Interviewer: A methionine lies exposed on a helix of our target, a response regulator receiver protein from Aureimonas sp. AU4, and a nanobody is modelled against the patch around it.

The target sequence is: MTTNDVLKNAADSPIAGKRVLIAEDDFYIAADLAYAFEREGAVVVGPLSTLAEGVAAASSGNPLDGAVLDINLFGERTYPLVDMLRERGVPCVLATGYGRSAIPILYQHIPHHQKPFDSQAVIASLFG

The starting nanobody is: EVQLVESGGGLVQAGGSLRLSCVASGITFSMKNVAWYRQPPGNERDWVATILDDFTVYADSVKGRFTVSRDNAKNTLYLQMNSLEPEDTATYYCWDVKTQIWGQGTLVTVSS

Modelled complex:
């Protein structure tokens, strides 16, 4: 596959050039998500493993087009980060080990992917 | 149009304290989501703290020394800086999450 073929496929992707925050504390899951987004031409902010890192990135003034968030990062709930990103107008999806019934009603309208999940499905729900 | 104006900077000796203010003009803060940043001389802008309604997150370098508070009646956000160190020398900015507007900055110089 030539460089031109890669650029053509990335330009056809709905996420080519998009900046995506990934907040996930499991190293392998974070790496798999980052790889999947990057293959589609996205720029990954992170992966970040703590709530403080996520808030710092979301507070940066740098553009964000989407975010993939675990509900829990080393014991800290990420809902404050979700609220912040939504106020900025940044689309979010939850990619977590928690089932739908464990998600507070206020956040149940956010697309949710329970682990184990397919990273392509996460991409599609964020930008599709 | 919304403008953010920081004030309260100045020269202070190590171990000292300063309180910075960030005042919104043009329209009342209806959102409670503001960040403090600082830019040390010749360096990139560093995140300091973010207040999200009643929840505040601090950078590790300032935890326990800096405190953010808000006075909605005065449209003012405060950064109380205690136990200042020379490494805290920087221009301090506030940034509104919703509008993404930066203030003009206020210089803090911490001498040995």
């Amino acid at each position: 596959m030539t460089t031109n073929d890669v650029l053509k496929n990335a330009a056809d992707s709905p996420i080519a050039g998009k900046r995506v925050l990934i907040a996930e504390d499991d190293f392998y899951i974070a790496a798999d998500l980052a790889y999947a987004f990057e293959r589609e031409g996205a720029v990954v902010v992170g992966p970040l493993s703590t709530l403080a890192e996520g808030v710092a990135a979301a507070s940066s003034g740098n553009p964000l087009d989407g975010a993939v968030l675990d509900i829990n990062l080393f014991g800290e709930r990420t809902y404050p980060l979700v609220d912040m990103l939504r106020e900025r107008g940044v689309p979010c999806v939850l990619a977590t080990g928690y089932g739908r019934s464990a998600i507070p009603i206020l956040y149940q309208h956010i697309p949710h992917h329970q682990k184990p999940f397919d990273s392509q499905a996460v991409i599609a729900s964020l930008f599709g | 149009e919304v403008q953010l104006v920081e004030s309260g900077g100045g020269l202070v000796q190590a171990g000292g304290s300063l309180r910075l203010s960030c005042v919104a003009s043009g329209i009342t803060f209806s959102m409670k989501n503001v960040a403090w940043y600082r830019q040390p001389p010749g360096n990139e802008r560093d995140w300091v703290a973010t207040i999200l309604d009643d929840f505040t997150v601090y950078a590790d370098s300032v935890k326990g020394r800096f405190t953010v508070s808000r006075d909605n009646a005065k449209n003012t956000l405060y950064l109380q800086m205690n136990s200042l160190e020379p490494e805290d020398t920087a221009t301090y900015y506030c940034w509104d999450v919703k509008t993404q507007i930066w203030g003009q900055g206020t210089l803090v110089t911490v001498s040995s």

How do they meet?

Designer: Every structure and outcome here comes from computation, not experiment. Numbering runs sequentially along each chain, without an antibody scheme. The methionine is target M84, touched by binder L52 in CDR2 and V97 in CDR3. Binder T50, F55 and V57, also in CDR2, cover the target's nonpolar L51, A52, V55 and P80, with help from framework W47. At the polar edges, binder N33 and K98 meet target E87, while binder Y37 and W95 lie by target S59 and the loop after it.

Interviewer: That design is our incumbent. Is the N33S+L52P+V57G+K98R candidate worse at binding?

Designer: Yes, it is predicted to be worse, with no reliable pose. It replaces N33, which hydrogen-bonds to target E87, and L52, which rests on target P80 and M84. Proline and glycine may also unsettle CDR2.

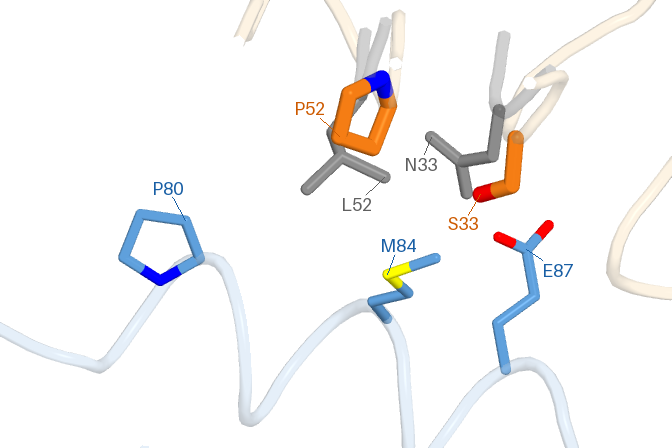
N33S and L52P overlaid on the incumbent's pose near target P80, M84 and E87, with old side chains gray, new ones orange and target residues blue. The close-ups each come from a single predicted structure, whose polar contacts are dashed; a bond that most other predictions lack is treated as absent in the text.

Interviewer: Is W95L+V97D likely to strengthen binding?

Designer: No, the prediction is weaker binding, and the placement is uncertain. Leucine offers less surface than the tryptophan lying on target S59 and G61. Aspartate might pair with target R88, but would also bring a charge beside M84.

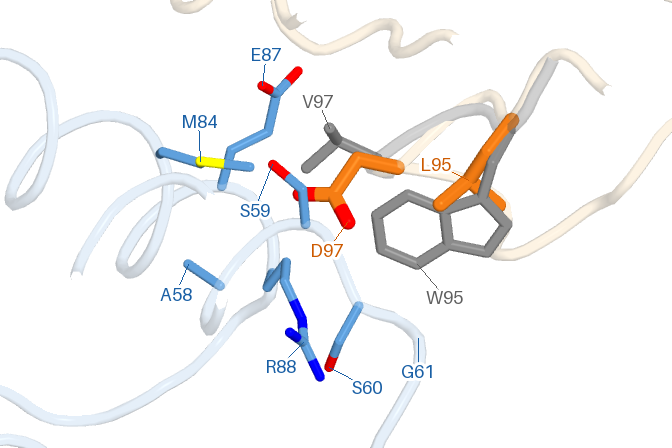
W95L and V97D overlaid on the incumbent's pose near target S59, G61, M84 and R88.

Interviewer: Is M31K+F55L an upgrade?

Designer: No, a predicted downgrade, without a clear pose. Binder M31 has no steady contact, whereas F55 covers target L51 and P80. Losing that ring is the natural suspect, though the two mutations aren't separated.

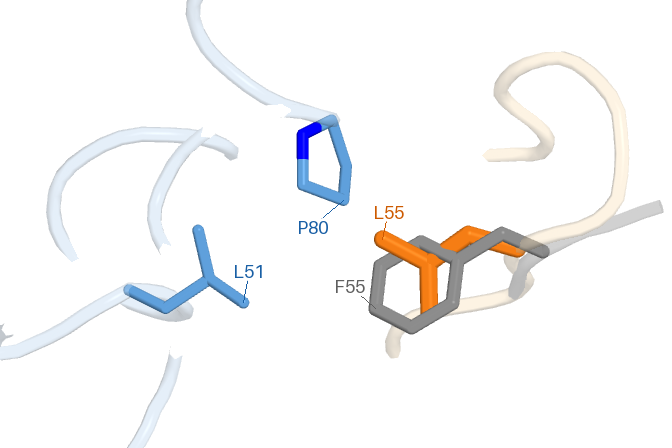
F55L overlaid on the incumbent's pose near target L51 and P80.

Interviewer: Does N33R+T50N+F55M+V57I bind worse than the incumbent?

Designer: Yes, it is computed to be worse, and its contacts are unresolved. The original T50 both touches target V55 and hydrogen-bonds to S59. Asparagine stays polar but lacks threonine's methyl group, one possible cost among several.

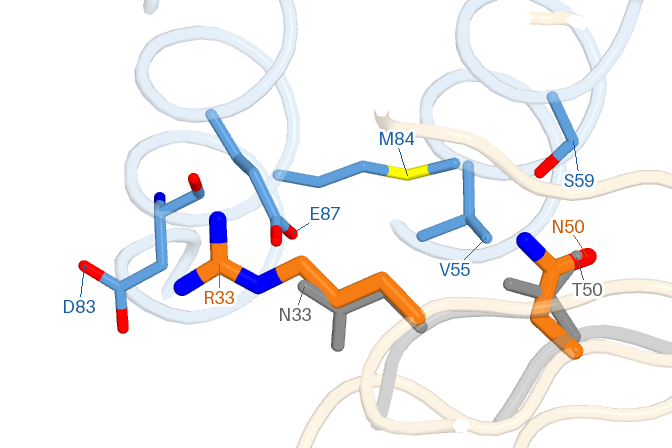
N33R and T50N overlaid on the incumbent's pose near target V55, S59 and E87.

Interviewer: Should we expect F55M+V57T to strengthen binding?

Designer: No, it is expected to weaken it. No firm pose emerges, but a flexible chain replaces the ring on target L51 and P80, and a hydroxyl arrives by A52. Either could suit that nonpolar surface less well.

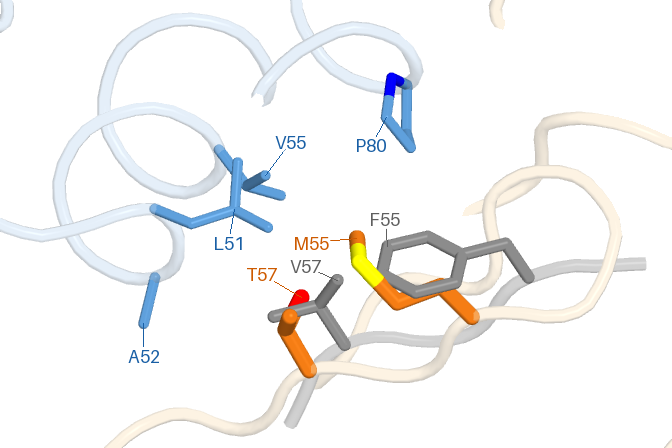
F55M and V57T with target L51, A52, V55 and P80.

Interviewer: Would T50F+V57L be an upgrade?

Designer: No, it is modelled as a downgrade, with no dependable pose. Phenylalanine cannot make threonine's hydrogen bond to target S59, and both new side chains are larger, so crowding against target V55 and A52 is plausible.

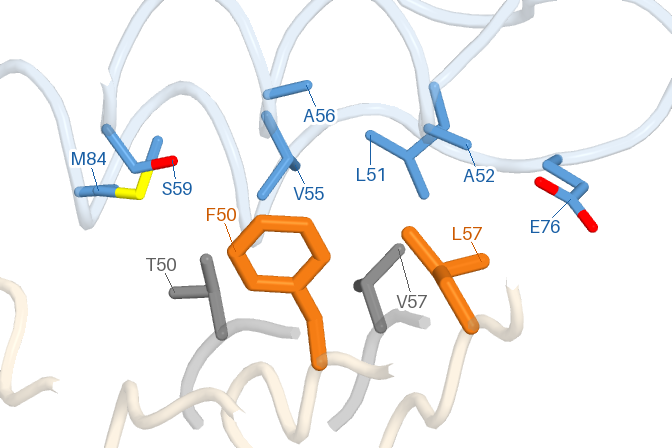
T50F and V57L with target A52, V55, S59 and M84.

Interviewer: Is A35E+F55L+V57H+K98L worse at binding the target?

Designer: Yes, worse in the prediction, which cannot place it securely. Binder A35 only grazes target S59, and glutamate there might bury an unpaired charge. The candidate also gives up the F55 ring and the lysine beside target E87.

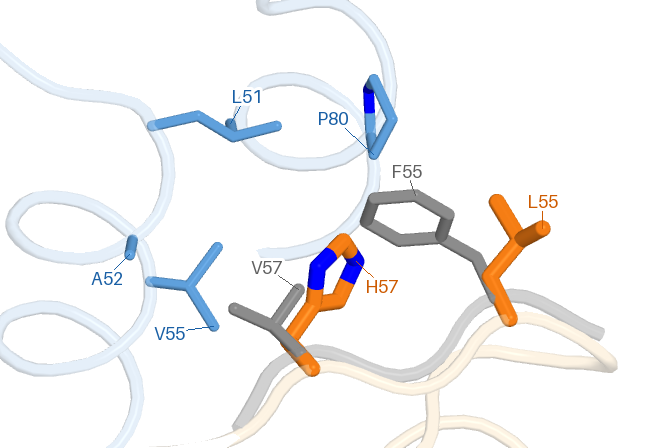
V57H and F55L overlaid on the incumbent's pose near target L51, A52 and P80.

Interviewer: Is L52D+F55D likely to tighten binding?

Designer: No, it is predicted to loosen it. The new contacts are unknown, but the old side chains cover target L51, P80 and M84. Aspartates are costly to strip of water, and nearby target D83 may repel them.

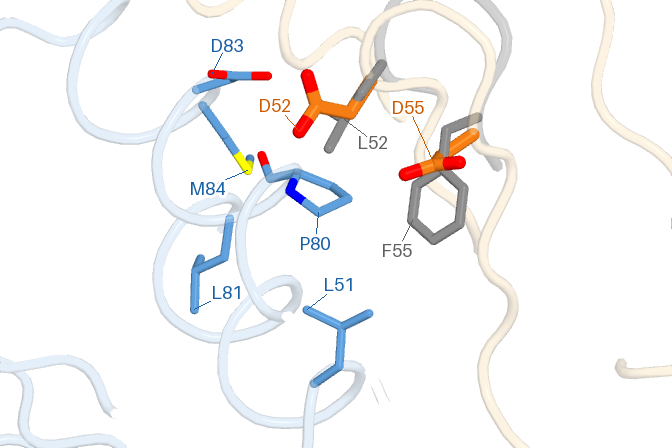
L52D and F55D overlaid on the incumbent's pose near target L51, P80, D83 and M84.

Interviewer: Does N33E+T50V+L52F+V57Y count as an upgrade?

Designer: No, a computed downgrade with no settled pose. Glutamate could repel target E87, valine cannot hydrogen-bond to S59, and CDR2 must fit two more rings. With all these together, no single mutation can take the blame.

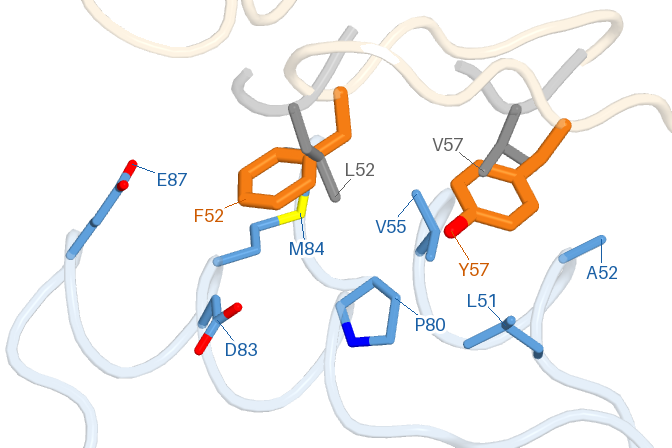
L52F and V57Y with target A52, V55, P80 and M84.

Interviewer: Is M31R+T50N+L52Y+K98H a worse binder than the incumbent?

Designer: Yes, it is predicted to be worse. It alters side chains touching target V55, S59, M84 and E87 all at once, and without a trustworthy pose the cause stays open.

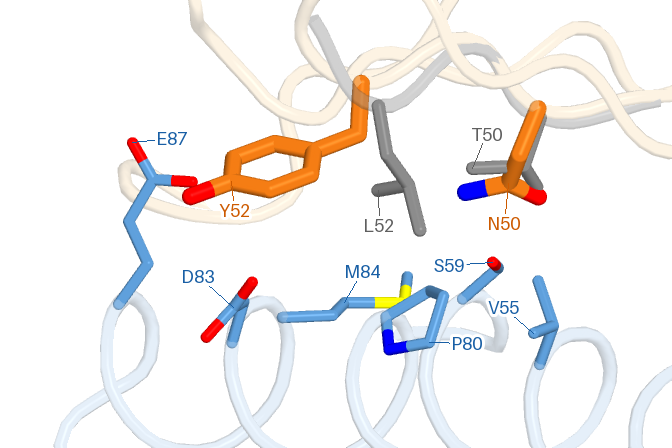
L52Y and T50N overlaid on the incumbent's pose near target V55, S59, P80 and M84.

Interviewer: Might M31P+A35I+T50S+Q100L strengthen binding?

Designer: No, weaker binding is expected, and the pose is unclear. Serine keeps T50's hydroxyl but drops the methyl, perhaps losing contact with target V55. The other positions touch the target little or not at all, though proline and isoleucine could distort CDR1.

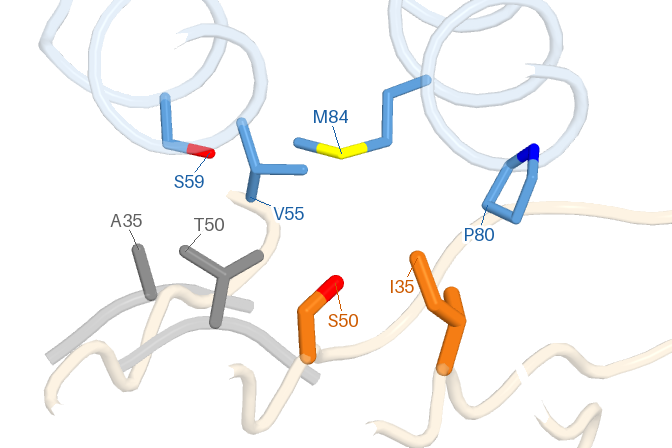
T50S and A35I with target V55, S59 and M84.

Interviewer: Is F29S+M31L+L52I+V97F an upgrade?

Designer: No, more of a predicted sidegrade, so the starting design stays. Binder I52 keeps target P80 and M84, F97 adds target S59 to its contacts, and positions 29 and 31 still make no steady contact. However, binder Y37 loses hydrogen bonds to the target backbone at A56 and S60, and binder F55 leaves P80. Gains and losses seem to cancel.

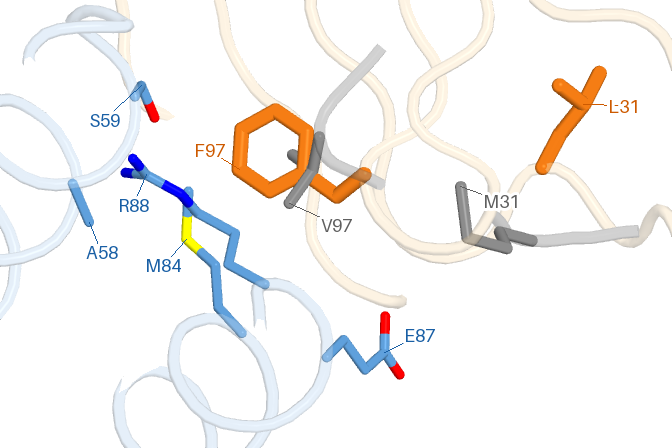
V97F and M31L with target S59, M84 and R88.

Interviewer: Is L52F+V57A worse at binding than the incumbent?

Designer: No, it is predicted to be far better, and becomes the incumbent. Where leucine touched target P80 and M84, F52 spreads across D83, M84 and E87. Binder position 57 switches from target A52 to V55, which binder F55 now reaches too. Binder K32 forms a salt bridge with target E87 as N33 lets go, and binder Y37 loses its bond to target A56.

A broad ring suits methionine's polarizable side chain, and the small alanine may let CDR2 settle. Context seems to matter, since L52F also appears in the losing candidate with N33E+T50V+V57Y.

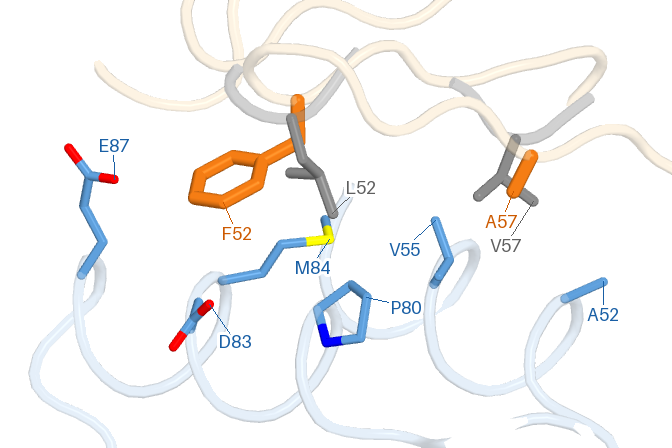
L52F and V57A with target A52, V55, D83, M84 and E87.

Interviewer: On that new background, is S30G+V97I likely to strengthen binding?

Designer: No, it is computed to weaken it greatly. Binder position 97 moves from target S59 to R88, while position 30 has no steady contact either way. Binder K32 loses its salt bridge and W47 leaves target A52. Those losses may outweigh the hydrogen bonds regained by binder N33 and Y37.

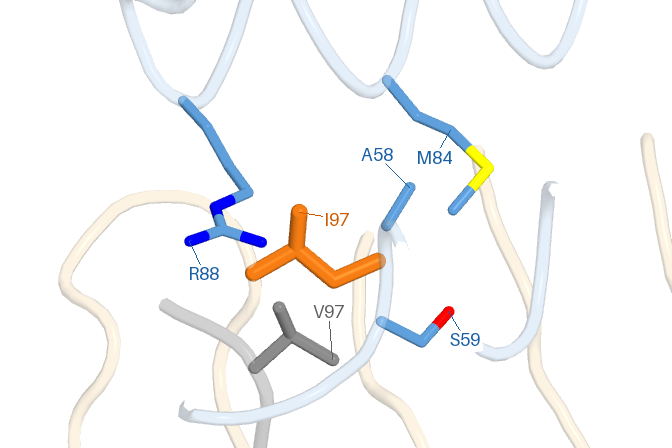
V97I with target S59, M84 and R88.

Interviewer: Is N33A+V97I an upgrade?

Designer: No, a large predicted downgrade. Alanine drops N33's faint touch on target M84, and I97 again trades target S59 for R88. Binder W95 loses its hydrogen bond to the S59 backbone, and binder K32 and W47 stop resting on target E87 and A52, respectively. New backbone bonds from binder Y37 apparently don't compensate.

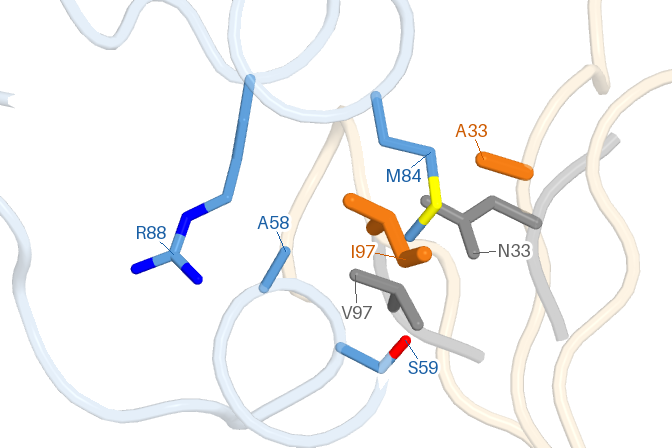
V97I and N33A with target S59, M84 and R88.

Interviewer: Does F29S+Q100R bind worse than the incumbent?

Designer: No, it is modelled as better, and both mutations carry forward. Binder Q100 only brushed target G61, whereas the longer arginine hydrogen-bonds to its backbone, which glycine leaves accessible. That is a plausible source of the gain, though S29, with no steady contact, could contribute indirectly.

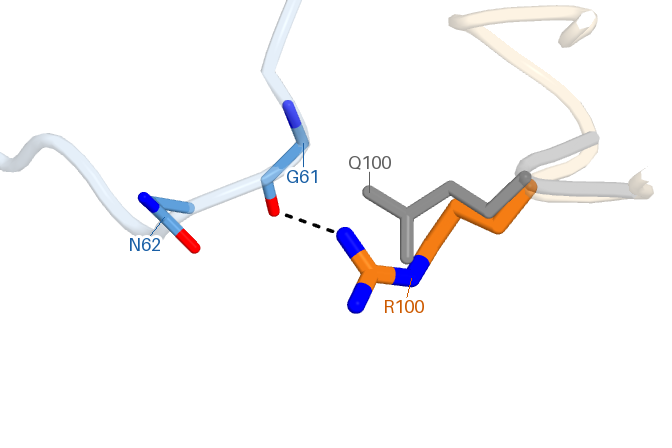
Q100R with target G61 and N62.

Interviewer: Is F52L+F55Y+Y58F+R100K likely to improve binding?

Designer: No, much weaker binding is predicted, and the pose shifts. Binder L52 sits on target V55, P80 and M84, giving up D83 and E87. Binder Y55 keeps the old ring's partners, F58 loses a faint touch on target A52, and K100 lacks the G61 bond. The binder's K32 salt bridge and W95 hydrogen bond also go, suggesting that these contacts depend on one shared seating.

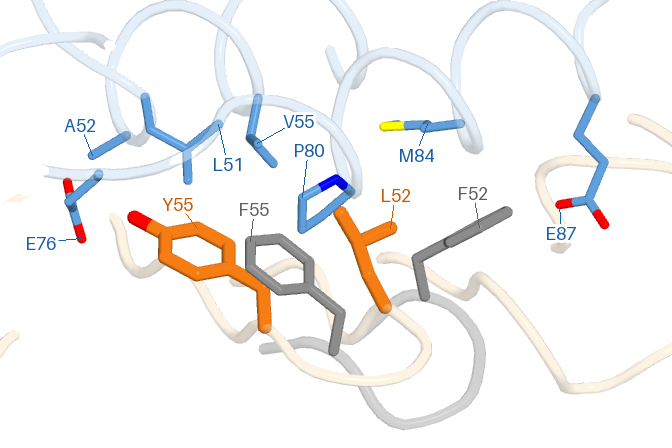
F55Y and F52L with target L51, V55, P80, M84 and E87.

Interviewer: Would M31L+N33A+V34M+V97I be an upgrade?

Designer: Yes, a predicted upgrade, and the new incumbent. Binder L31, A33 and M34 make no steady target contact, and I97 keeps target S59 while releasing R88, so the contacts don't explain the gain. N33A+V97I fares badly earlier, but here it comes with M31L+V34M and inherits F29S+Q100R. Those surroundings may shape the loops differently.

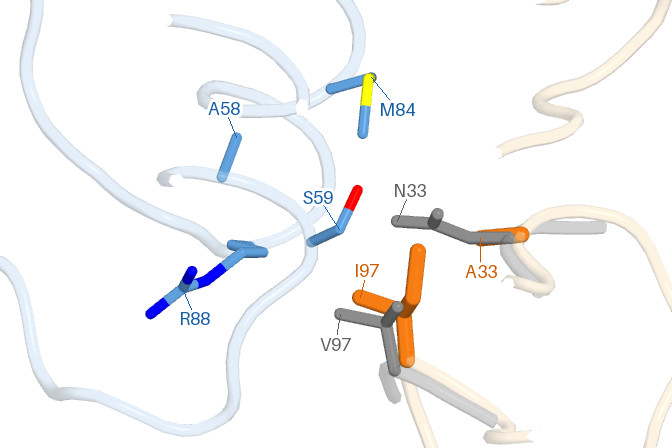
V97I and N33A with target A58, S59, M84 and R88.

Interviewer: Is A35L+F52I+F55L+W95L worse at binding the target?

Designer: Yes, it is predicted to be far worse, with no credible pose. It removes the rings covering target M84, L51 and P80, along with W95's hydrogen bond, and adds bulk near target S59. Branched side chains probably cannot reproduce all those flat contacts.

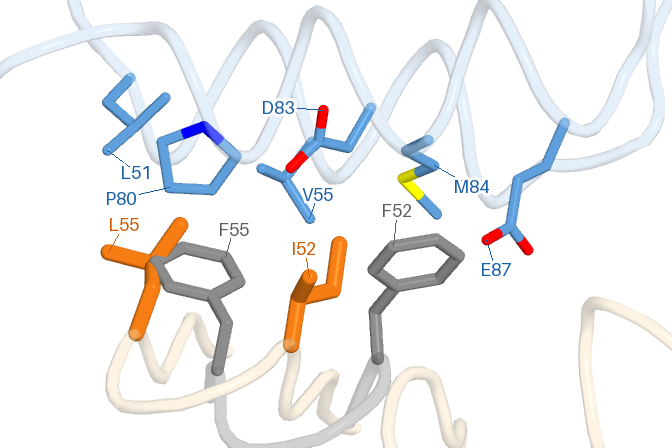
F52I and F55L with target L51, V55, P80 and M84.

Interviewer: Which design comes out best overall?

Designer: The one carrying F29S+M31L+N33A+V34M+L52F+V57A+V97I+Q100R. It is predicted to bind far better than the start, with a confidently modelled interface.

Its sequence is: EVQLVESGGGLVQAGGSLRLSCVASGITSSLKAMAWYRQPPGNERDWVATIFDDFTAYADSVKGRFTVSRDNAKNTLYLQMNSLEPEDTATYYCWDIKTRIWGQGTLVTVSS

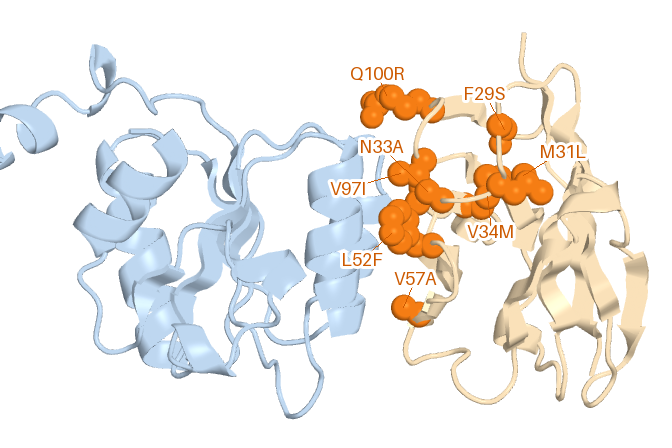
The final complex, with the target pale blue, the binder pale orange and side chains that differ from the start as orange spheres.

Interviewer: So what does this target want from a binder?

Designer: The predictions favor aromatic cover for its nonpolar patch: binder F52 across target D83, M84 and E87, and binder F55 over target L51, V55 and P80. Beside them they favor a small A57 on target V55, with framework W47 on target A52 and A56. Binder T50 offers both nonpolar contact and a hydroxyl for target S59.

Around the edge, they favor polar partners: binder K32 pairing with target E87, and binder W95 and R100 donating hydrogen bonds to the target backbone at S59 and G61, although R100 lies close to the like charge of target R88. Binder position 97 appears to suit a nonpolar residue, with isoleucine appearing in a winner only when it rests on target S59.

They disfavor acids on the nonpolar patch, and every candidate that replaces binder T50, F55 or W95, or enlarges A35 or V57, fares worse. Those mutations all come in combinations, so treat them as cautions, and judge each side chain together with its neighbors.